# Changes to a minibinder against 3-oxoadipate CoA-transferase subunit A

The target was bacterial 3-oxoadipate CoA-transferase subunit A.

Target sequence: MPCALFRGYRGTDLPRVNPRIRFIACPFTGEELACIPALRPDVAIIHAQKADRAGNVLLDGIIGVQKEAVLAARRAIATVEEIVDELSPGHANAVILPGWTLSAVAAVPGGAHPSYAHGYYSRDNSFYMEWDEISRDRDRFLAWMGENVLARAPEDFAARVRLP

Starting binder sequence: MDFSFYLFPFIPYLIYALHILKEILKKERGDDDDDEDDLENATVLAVPEEYKDADGRDPHHQVVFVINIPS

Co-folded model of the target and the binder:
Amino acid sequence: MPCALFRGYRGTDLPRVNPRIRFIACPFTGEELACIPALRPDVAIIHAQKADRAGNVLLDGIIGVQKEAVLAARRAIATVEEIVDELSPGHANAVILPGWTLSAVAAVPGGAHPSYAHGYYSRDNSFYMEWDEISRDRDRFLAWMGENVLARAPEDFAARVRLP
Amino acid sequence: MDFSFYLFPFIPYLIYALHILKEILKKERGDDDDDEDDLENATVLAVPEEYKDADGRDPHHQVVFVINIPS
Repeated sequence: MPCALFRGYRGTDLPRVNPRIRFIACPFTGEELACIPALRPDVAIIHAQKADRAGNVLLDGIIGVQKEAVLAARRAIATVEEIVDELSPGHANAVILPGWTLSAVAAVPGGAHPSYAHGYYSRDNSFYMEWDEISRDRDRFLAWMGENVLARAPEDFAARVRLP
Repeated sequence: MDFSFYLFPFIPYLIYALHILKEILKKERGDDDDDEDDLENATVLAVPEEYKDADGRDPHHQVVFVINIPS
């Protein structure tokens, strides 16, 4: 079991002071459950702001457990909004993940959509409102999957430039 | 792969990320079809985006996925 699940955890102070606590929707009831990692993951996948060509990754803004997940997993992959020649040292709130903690780094502009990427774009609230309607209707959900997932090649989401 | 409905908007991103992982595994182990089959059976968890910061406008970064690959 990859994590321990708890009911009724949301709305307390504990999630705000313990960054290892996460919330997941129950796949059977839709109920929100708190999740604490119980096992070492095989792979962590994060989206961040920037990387340099050595594969170092800059996390900026409100930092969740991206660092902890990368460090806990057997390997990690990061996608970033852009790859730059040099990361700017001295970002006051920034966290830099060394390239040796990551197995791959790729530029995927918009990769956090429909969620946000600090410094690049806000949460797409209109998408989430529409998604609530789509996900409640089996026929609309299957149509969305056909149009947005099955009809699209993986390369449609990839940046062409990868670190050599 | 066992997805909840909250993960489905992120499936295109996950497909690309798993494509990257597949290429890494091929370079490390050669053309081993067993690794590709194991990736298809991976379990994915995501952080729900309902956990917001104090001002409620910019929720915490929610794009963190962890994968267990059955052996």

All structures and changes in binding described here were predicted by computation, not measured.

## Mutant 1: F10N/H61S

F10N/H61S left predicted binding about the same, and the starting sequence remained the working design. In the binder's helix, F10 had rested against target P114 and S115, whereas N10 hydrogen-bonded to the backbone of target A112 and H113. Position 61, in the binder's second strand, only grazed the target before and after. The new hydrogen bonds may have offset the lost packing, although the binder also shifted.

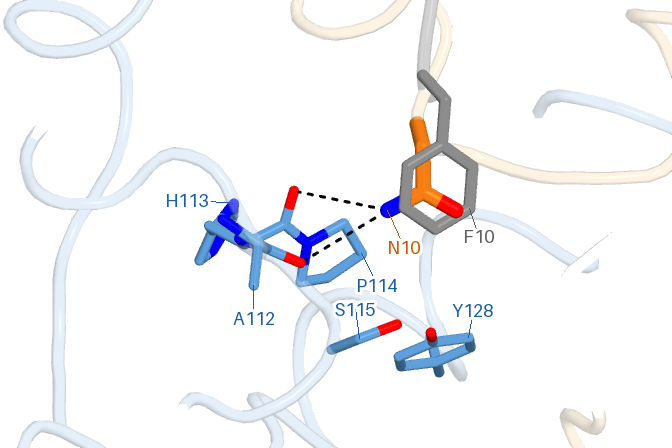
F10N, with the old side chain in gray, the new one in orange, and target A112, H113, P114, S115 and Y128 in blue. In every panel, a dashed line is a polar contact in that particular model; the discussion ignores those that don't recur across predictions.

## Mutant 2: P9L/K22R

Predicted affinity increased with P9L/K22R, and both helix changes were carried forward. L9 kept proline's contacts with target P114, F127 and W131 and added Y128. The binder moved, bringing its Y6 against target Y128 and W131 and into a hydrogen bond with D132. Leucine plausibly suited this aromatic patch and the helix better than proline. Position 22 had no stable contact with either side chain, but the two effects were not separated.

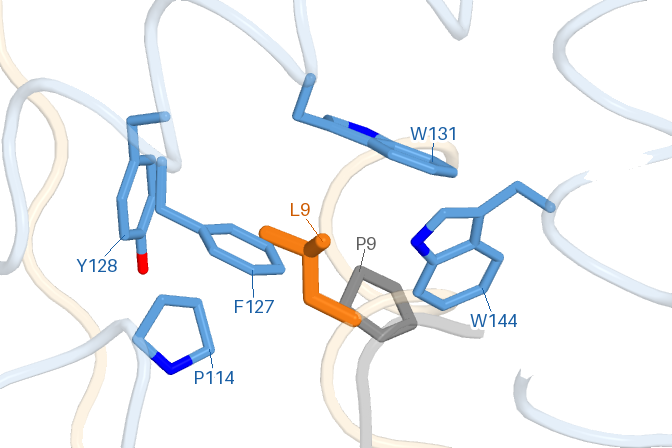
P9L beside target P114, F127, Y128, W131 and W144.

## Mutant 3: F10L

F10L was a poorer predicted binder than the working design and was dropped. The phenylalanine had lain against target P114 and S115, while leucine found no lasting partner. Perhaps leucine could supply neither the ring's broad packing surface nor the hydrogen bonds that asparagine had offered in its place.

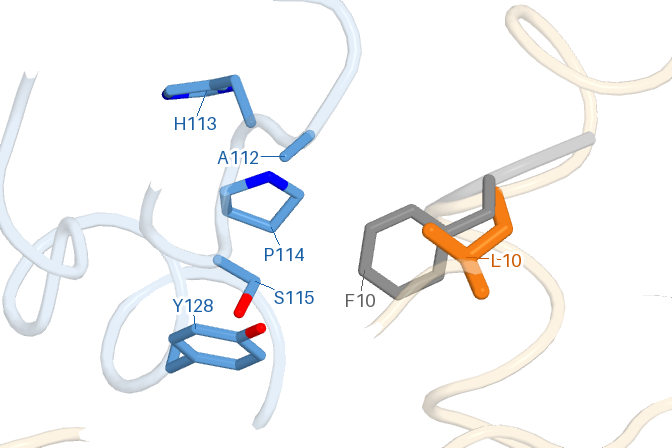
F10L with target A112, H113, P114, S115 and Y128.

## Mutant 4: F65Y

F65Y was predicted to impair binding greatly and was not kept. This second-strand position retained its backbone hydrogen bonding to target I45 but stopped packing against it, and binder H61 lost its contacts with target Y128. Tyrosine adds only a hydroxyl, which suggests that this hydrophobic spot had little tolerance for extra length or polarity.

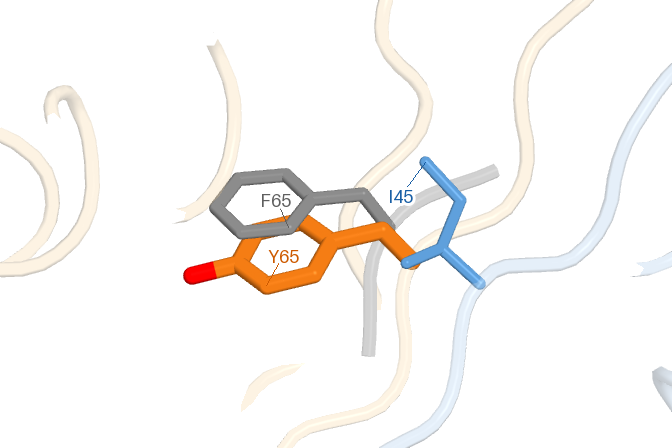
F65Y next to target I45.

## Mutant 5: H61I/V66L

The modelled interface deteriorated sharply with H61I/V66L, so the working design stood. Binder H61 had made a backbone hydrogen bond to target S115 and had both packed against and hydrogen-bonded to Y128. I61 merely brushed target S115 and Y116. Farther along the strand, L66 loosened valine's contact with target P41, and the binder shifted. Either change could have unsettled the strand.

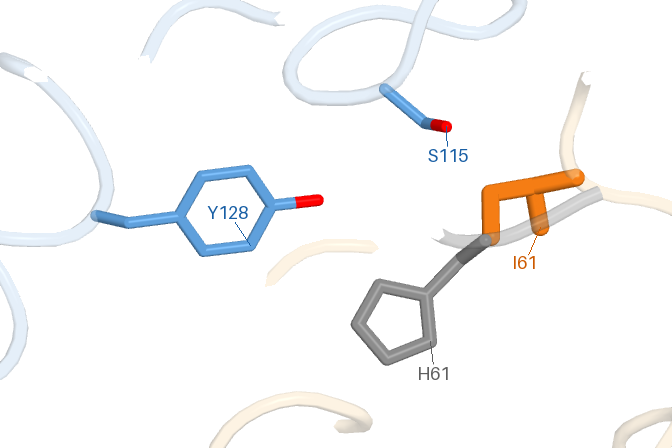
H61I with target S115 and Y128.

## Mutant 6: V64T/I67V

V64T/I67V was predicted to improve binding, and both second-strand changes entered the working design. V64 had packed against target I46, V65 and Q66, which T64 touched only lightly. V67 preserved the backbone pairing with target D42 and V43 and added packing on V43. As the binder moved, its P12, V47 and V66 gained contacts with target R160, V65 and A44, respectively, although its H61 let go of target Y128. The strand may have seated better overall, but neither change can be credited alone.

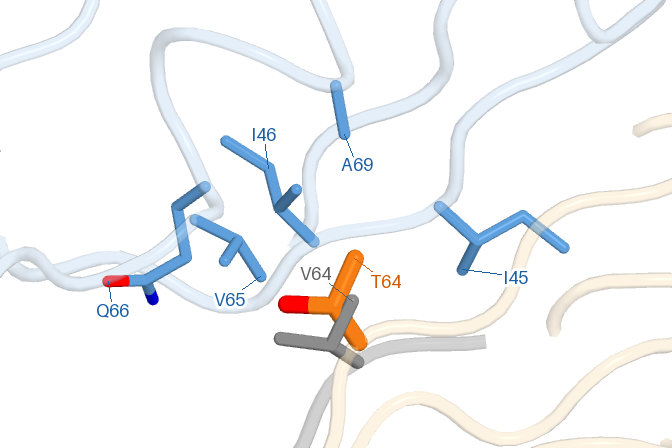
V64T among target I45, I46, V65, Q66 and A69.

## Mutant 7: Q62N

With Q62N, predicted affinity was essentially unchanged, and the working design kept its glutamine. Both amides at this second-strand position only skimmed the target around Q66, S115 and Y116. Shortening such a loosely engaged side chain probably cost little, and the contacts gained elsewhere as the binder shifted brought no net benefit.

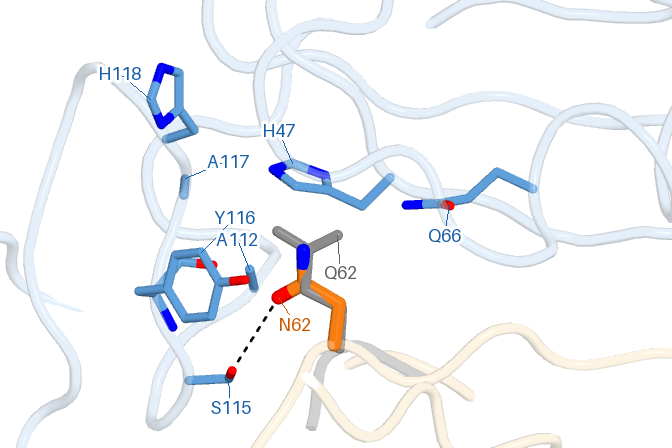
Q62N near target H47, Q66, A112, S115 and Y116.

## Mutant 8: M1L/A46L

Predicted affinity decreased with M1L/A46L, and the pair was set aside. The binder's N-terminal M1 had only grazed target D132, A46 in its first strand had no stable contact, and neither leucine engaged the target. The binder repositioned, gaining some contacts but losing those of its P12 with target R160 and its V67 side chain with target V43. The effect was presumably indirect.

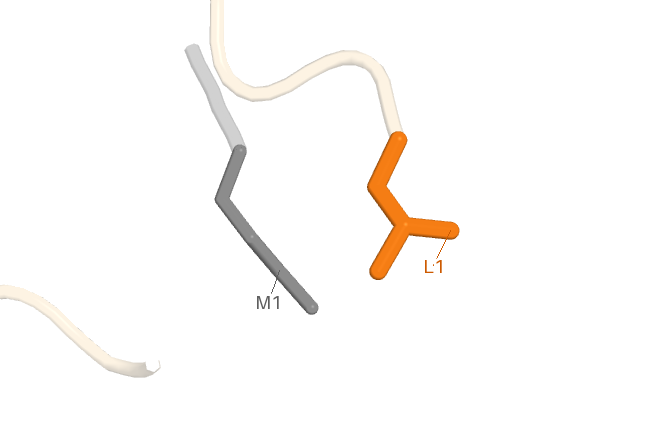
M1L, with the old binder laid onto the new pose and no target residue near enough to draw.

## Mutant 9: E28M

E28M was a far poorer predicted binder and was discarded. E28, in the binder's helix, had formed a salt bridge with target R75, which uncharged methionine cannot do. The mutant could not be placed reliably on the target, so its contacts are unknown, but the charge pair may have helped anchor the helix.

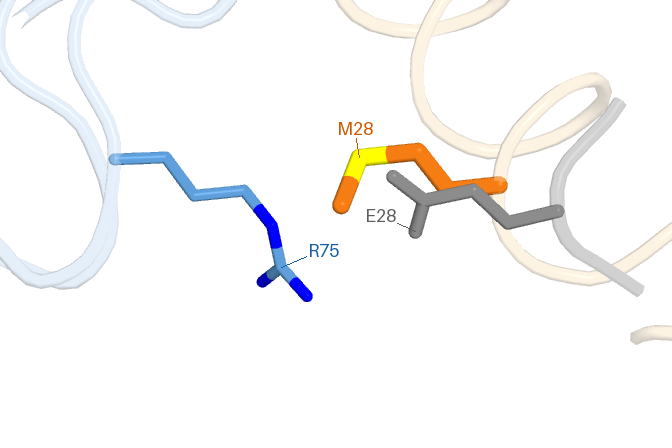
E28M with target R75.

## Mutant 10: E28D/F65I

E28D/F65I caused a large decrease in predicted affinity, and neither change was kept. No trustworthy arrangement of the complex emerged. Aspartate kept the charge but may have been too short to reach target R75, while isoleucine may have failed to replace the ring's packing against target I45. Their contributions could not be told apart.

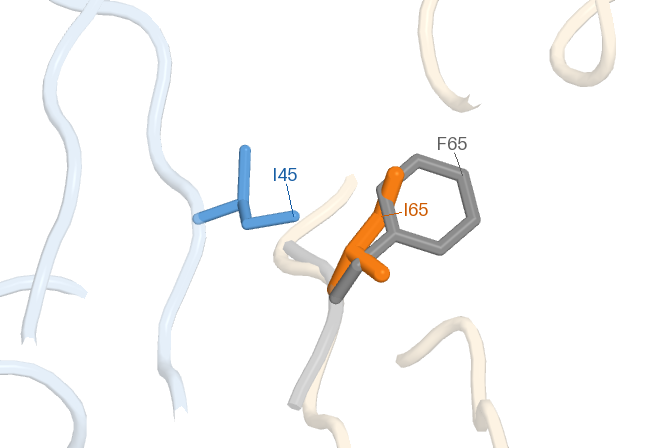
F65I beside target I45.

## Mutant 11: P48F

The modelled interface improved with P48F, which joined the working design. Neither proline nor phenylalanine at this first-strand position held a steady contact, so direct packing did not explain the gain. The binder shifted, and its F8, Y13 and L14 gained contacts with target L14, G111 and F23, respectively. Proline restricts the backbone and lacks an amide hydrogen, so replacing it may have let the strand and helix settle more favorably.

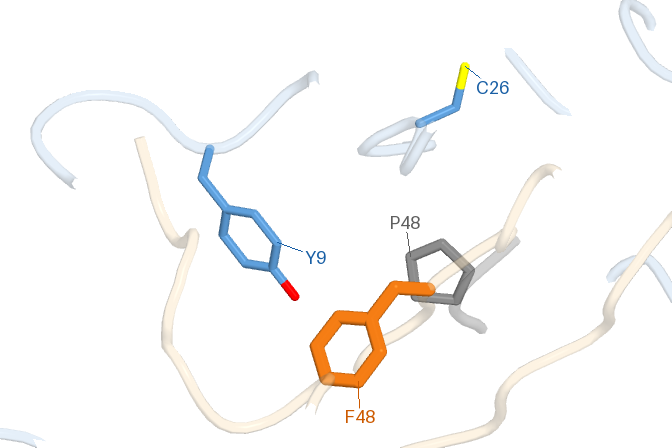
P48F with target Y9 and C26.

## Mutant 12: H60D

H60D was predicted to impair binding severely and was dropped. In the second strand, H60 had lain against target Y116, whereas D60 contacted target I62. The binder moved, and despite new contacts from its first strand, its Y6 lost hold of target W131 and D132. A small, charged carboxylate was probably a poor substitute for a ring beside tyrosine.

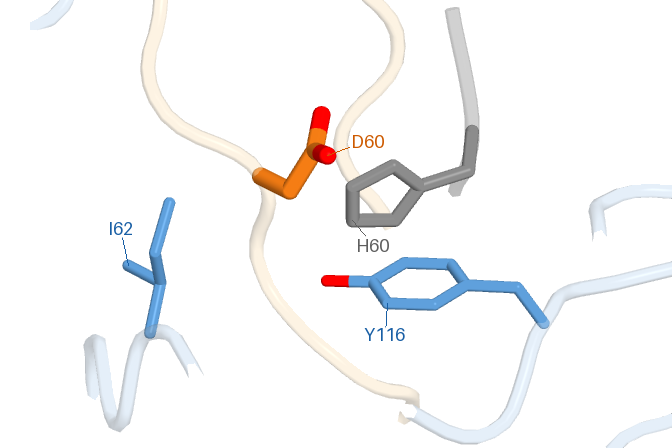
H60D with target I62 and Y116, the old binder laid onto the new pose.

## Mutant 13: F5Y/I69L

Predicted binding held roughly level with F5Y/I69L, and the pair was not adopted. Helix position 5 kept its hydrogen bond to target W131, and loop position 69 kept its bond to target D42, against which leucine also packed. Both bonds used the binder's backbone, which may explain why similar side chains were tolerated.

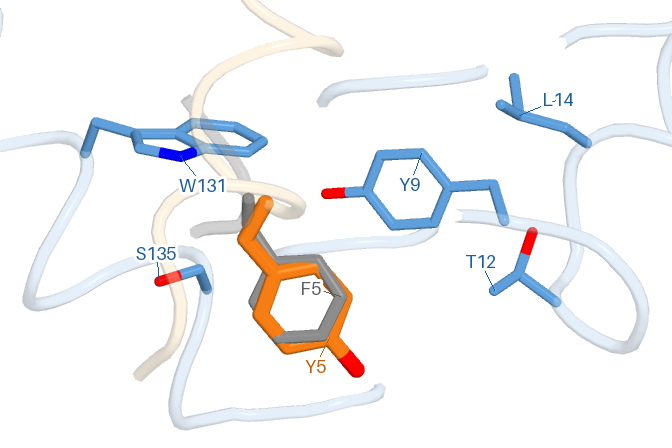
F5Y near target Y9, T12, L14, W131 and S135.

## Mutant 14: Q62N

Q62N, now made in a working design carrying P48F, greatly decreased predicted affinity and was rejected. Here Q62 had hydrogen-bonded to target Q66 and the backbone of target I63. Asparagine, one methylene shorter, still packed against Q66 but made neither bond, and binder Y6 lost contacts as the pose changed. A change that was neutral in mutant 7 probably became costly because glutamine had since found partners that required its reach.

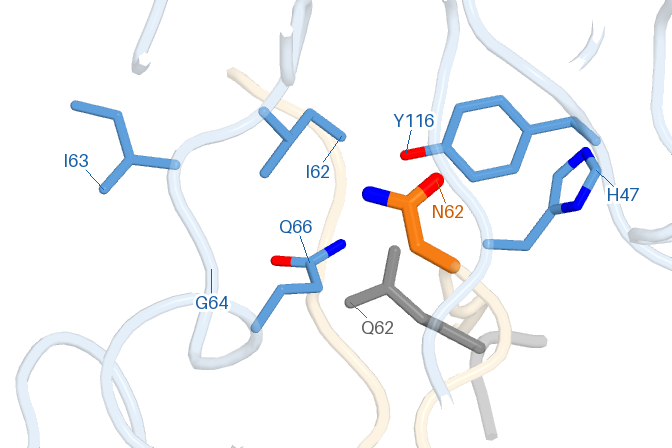
Q62N among target H47, I62, I63, G64, Q66 and Y116.

## Mutant 15: R22W

R22W gave a poorer predicted binder, so arginine stayed. This helix residue had lightly touched target R20 and I21, while tryptophan made no stable contact. Binder F8, L9 and L18 also lost packing with target L14, W144 and I21, respectively. The bulky ring may have disturbed the helix's fit, though the local contacts offered little explanation.

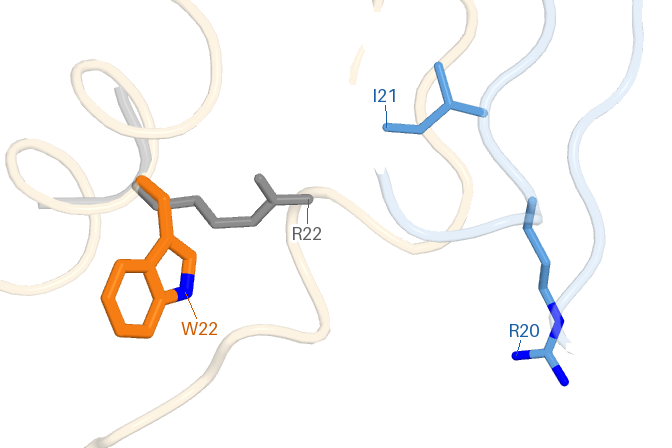
R22W beside target R20 and I21.

## Mutant 16: F8G/R57P

With F8G/R57P the modelled interface deteriorated greatly, and both changes were discarded. Binder F8 had nestled among target L14, W131, F141 and M145, but glycine scarcely reached W131. Loop position 57 had no stable contact in either form. Emptying the hydrophobic pocket was a likely cause, although glycine's flexibility in the helix or proline's rigidity in the loop could have contributed.

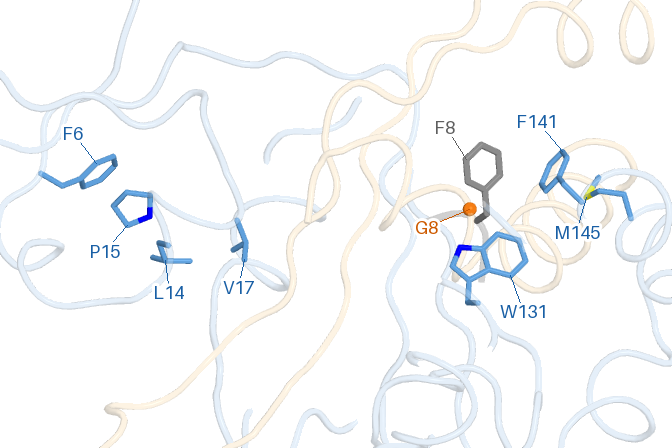
F8G with target residues including L14, W131, F141 and M145.

## Mutant 17: F8L/L39W

F8L/L39W was a much poorer predicted binder and was not kept. L8 still packed against target W131 and F141 but no longer against L14 or M145. In a binder loop, W39 lost leucine's faint contact with target R20 and I21, and nearby binder D37 lost its salt bridge to R20. Leucine may have underfilled the pocket, but L39W could share responsibility.

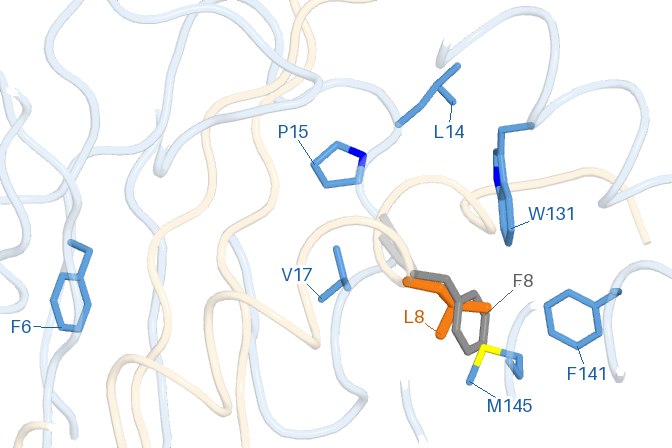
F8L with target residues including L14, W131, F141 and M145.

## The resulting design: P9L/K22R/P48F/V64T/I67V

The best design was mutant 11, a far better predicted binder than the start, with a confidently modelled interface.

Final binder sequence: MDFSFYLFLFIPYLIYALHILREILKKERGDDDDDEDDLENATVLAVFEEYKDADGRDPHHQVTFVVNIPS

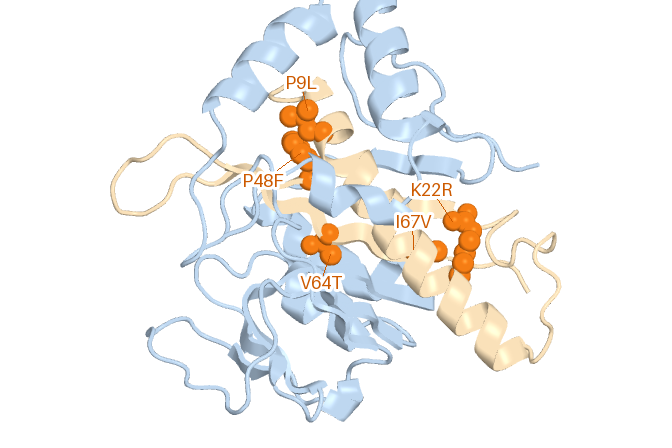
The whole final complex, with the target in pale blue, the binder in pale orange and the side chains that differ from the start as orange spheres.

## What this target wants from a binder

Along the binder's helix, the predictions favor hydrophobic side chains that fill their sites: phenylalanine at 8 among target L14, W131, F141 and M145, and leucine at 9 against target F127, Y128 and W131. They favor phenylalanine over leucine at 10, where a hydrogen-bonding asparagine may also serve, and glutamate at 28 opposite target R75. Binder Y6 and Y13 add packing and hydrogen bonds to target D132 and T79, respectively.

In the second strand, the predictions favor backbone pairing of positions 65 and 67 with target I45, V43 and D42. The preferred side chains are phenylalanine at 65, histidines at 60 and 61 against target Y116 and Y128, and a glutamine at 62 long enough to bond with target I63 and Q66. Binder T64 and V67 were favored as a pair, as were L9 and R22, while F48 seemed to help indirectly.

The predictions argue against shrinking binder F8 or an engaged Q62, removing the charge at 28, adding a hydroxyl at 65, or placing aspartate at 60 or tryptophan at 22. They also favor judging each change in its current surroundings, since positions with no stable target contact still altered predicted binding.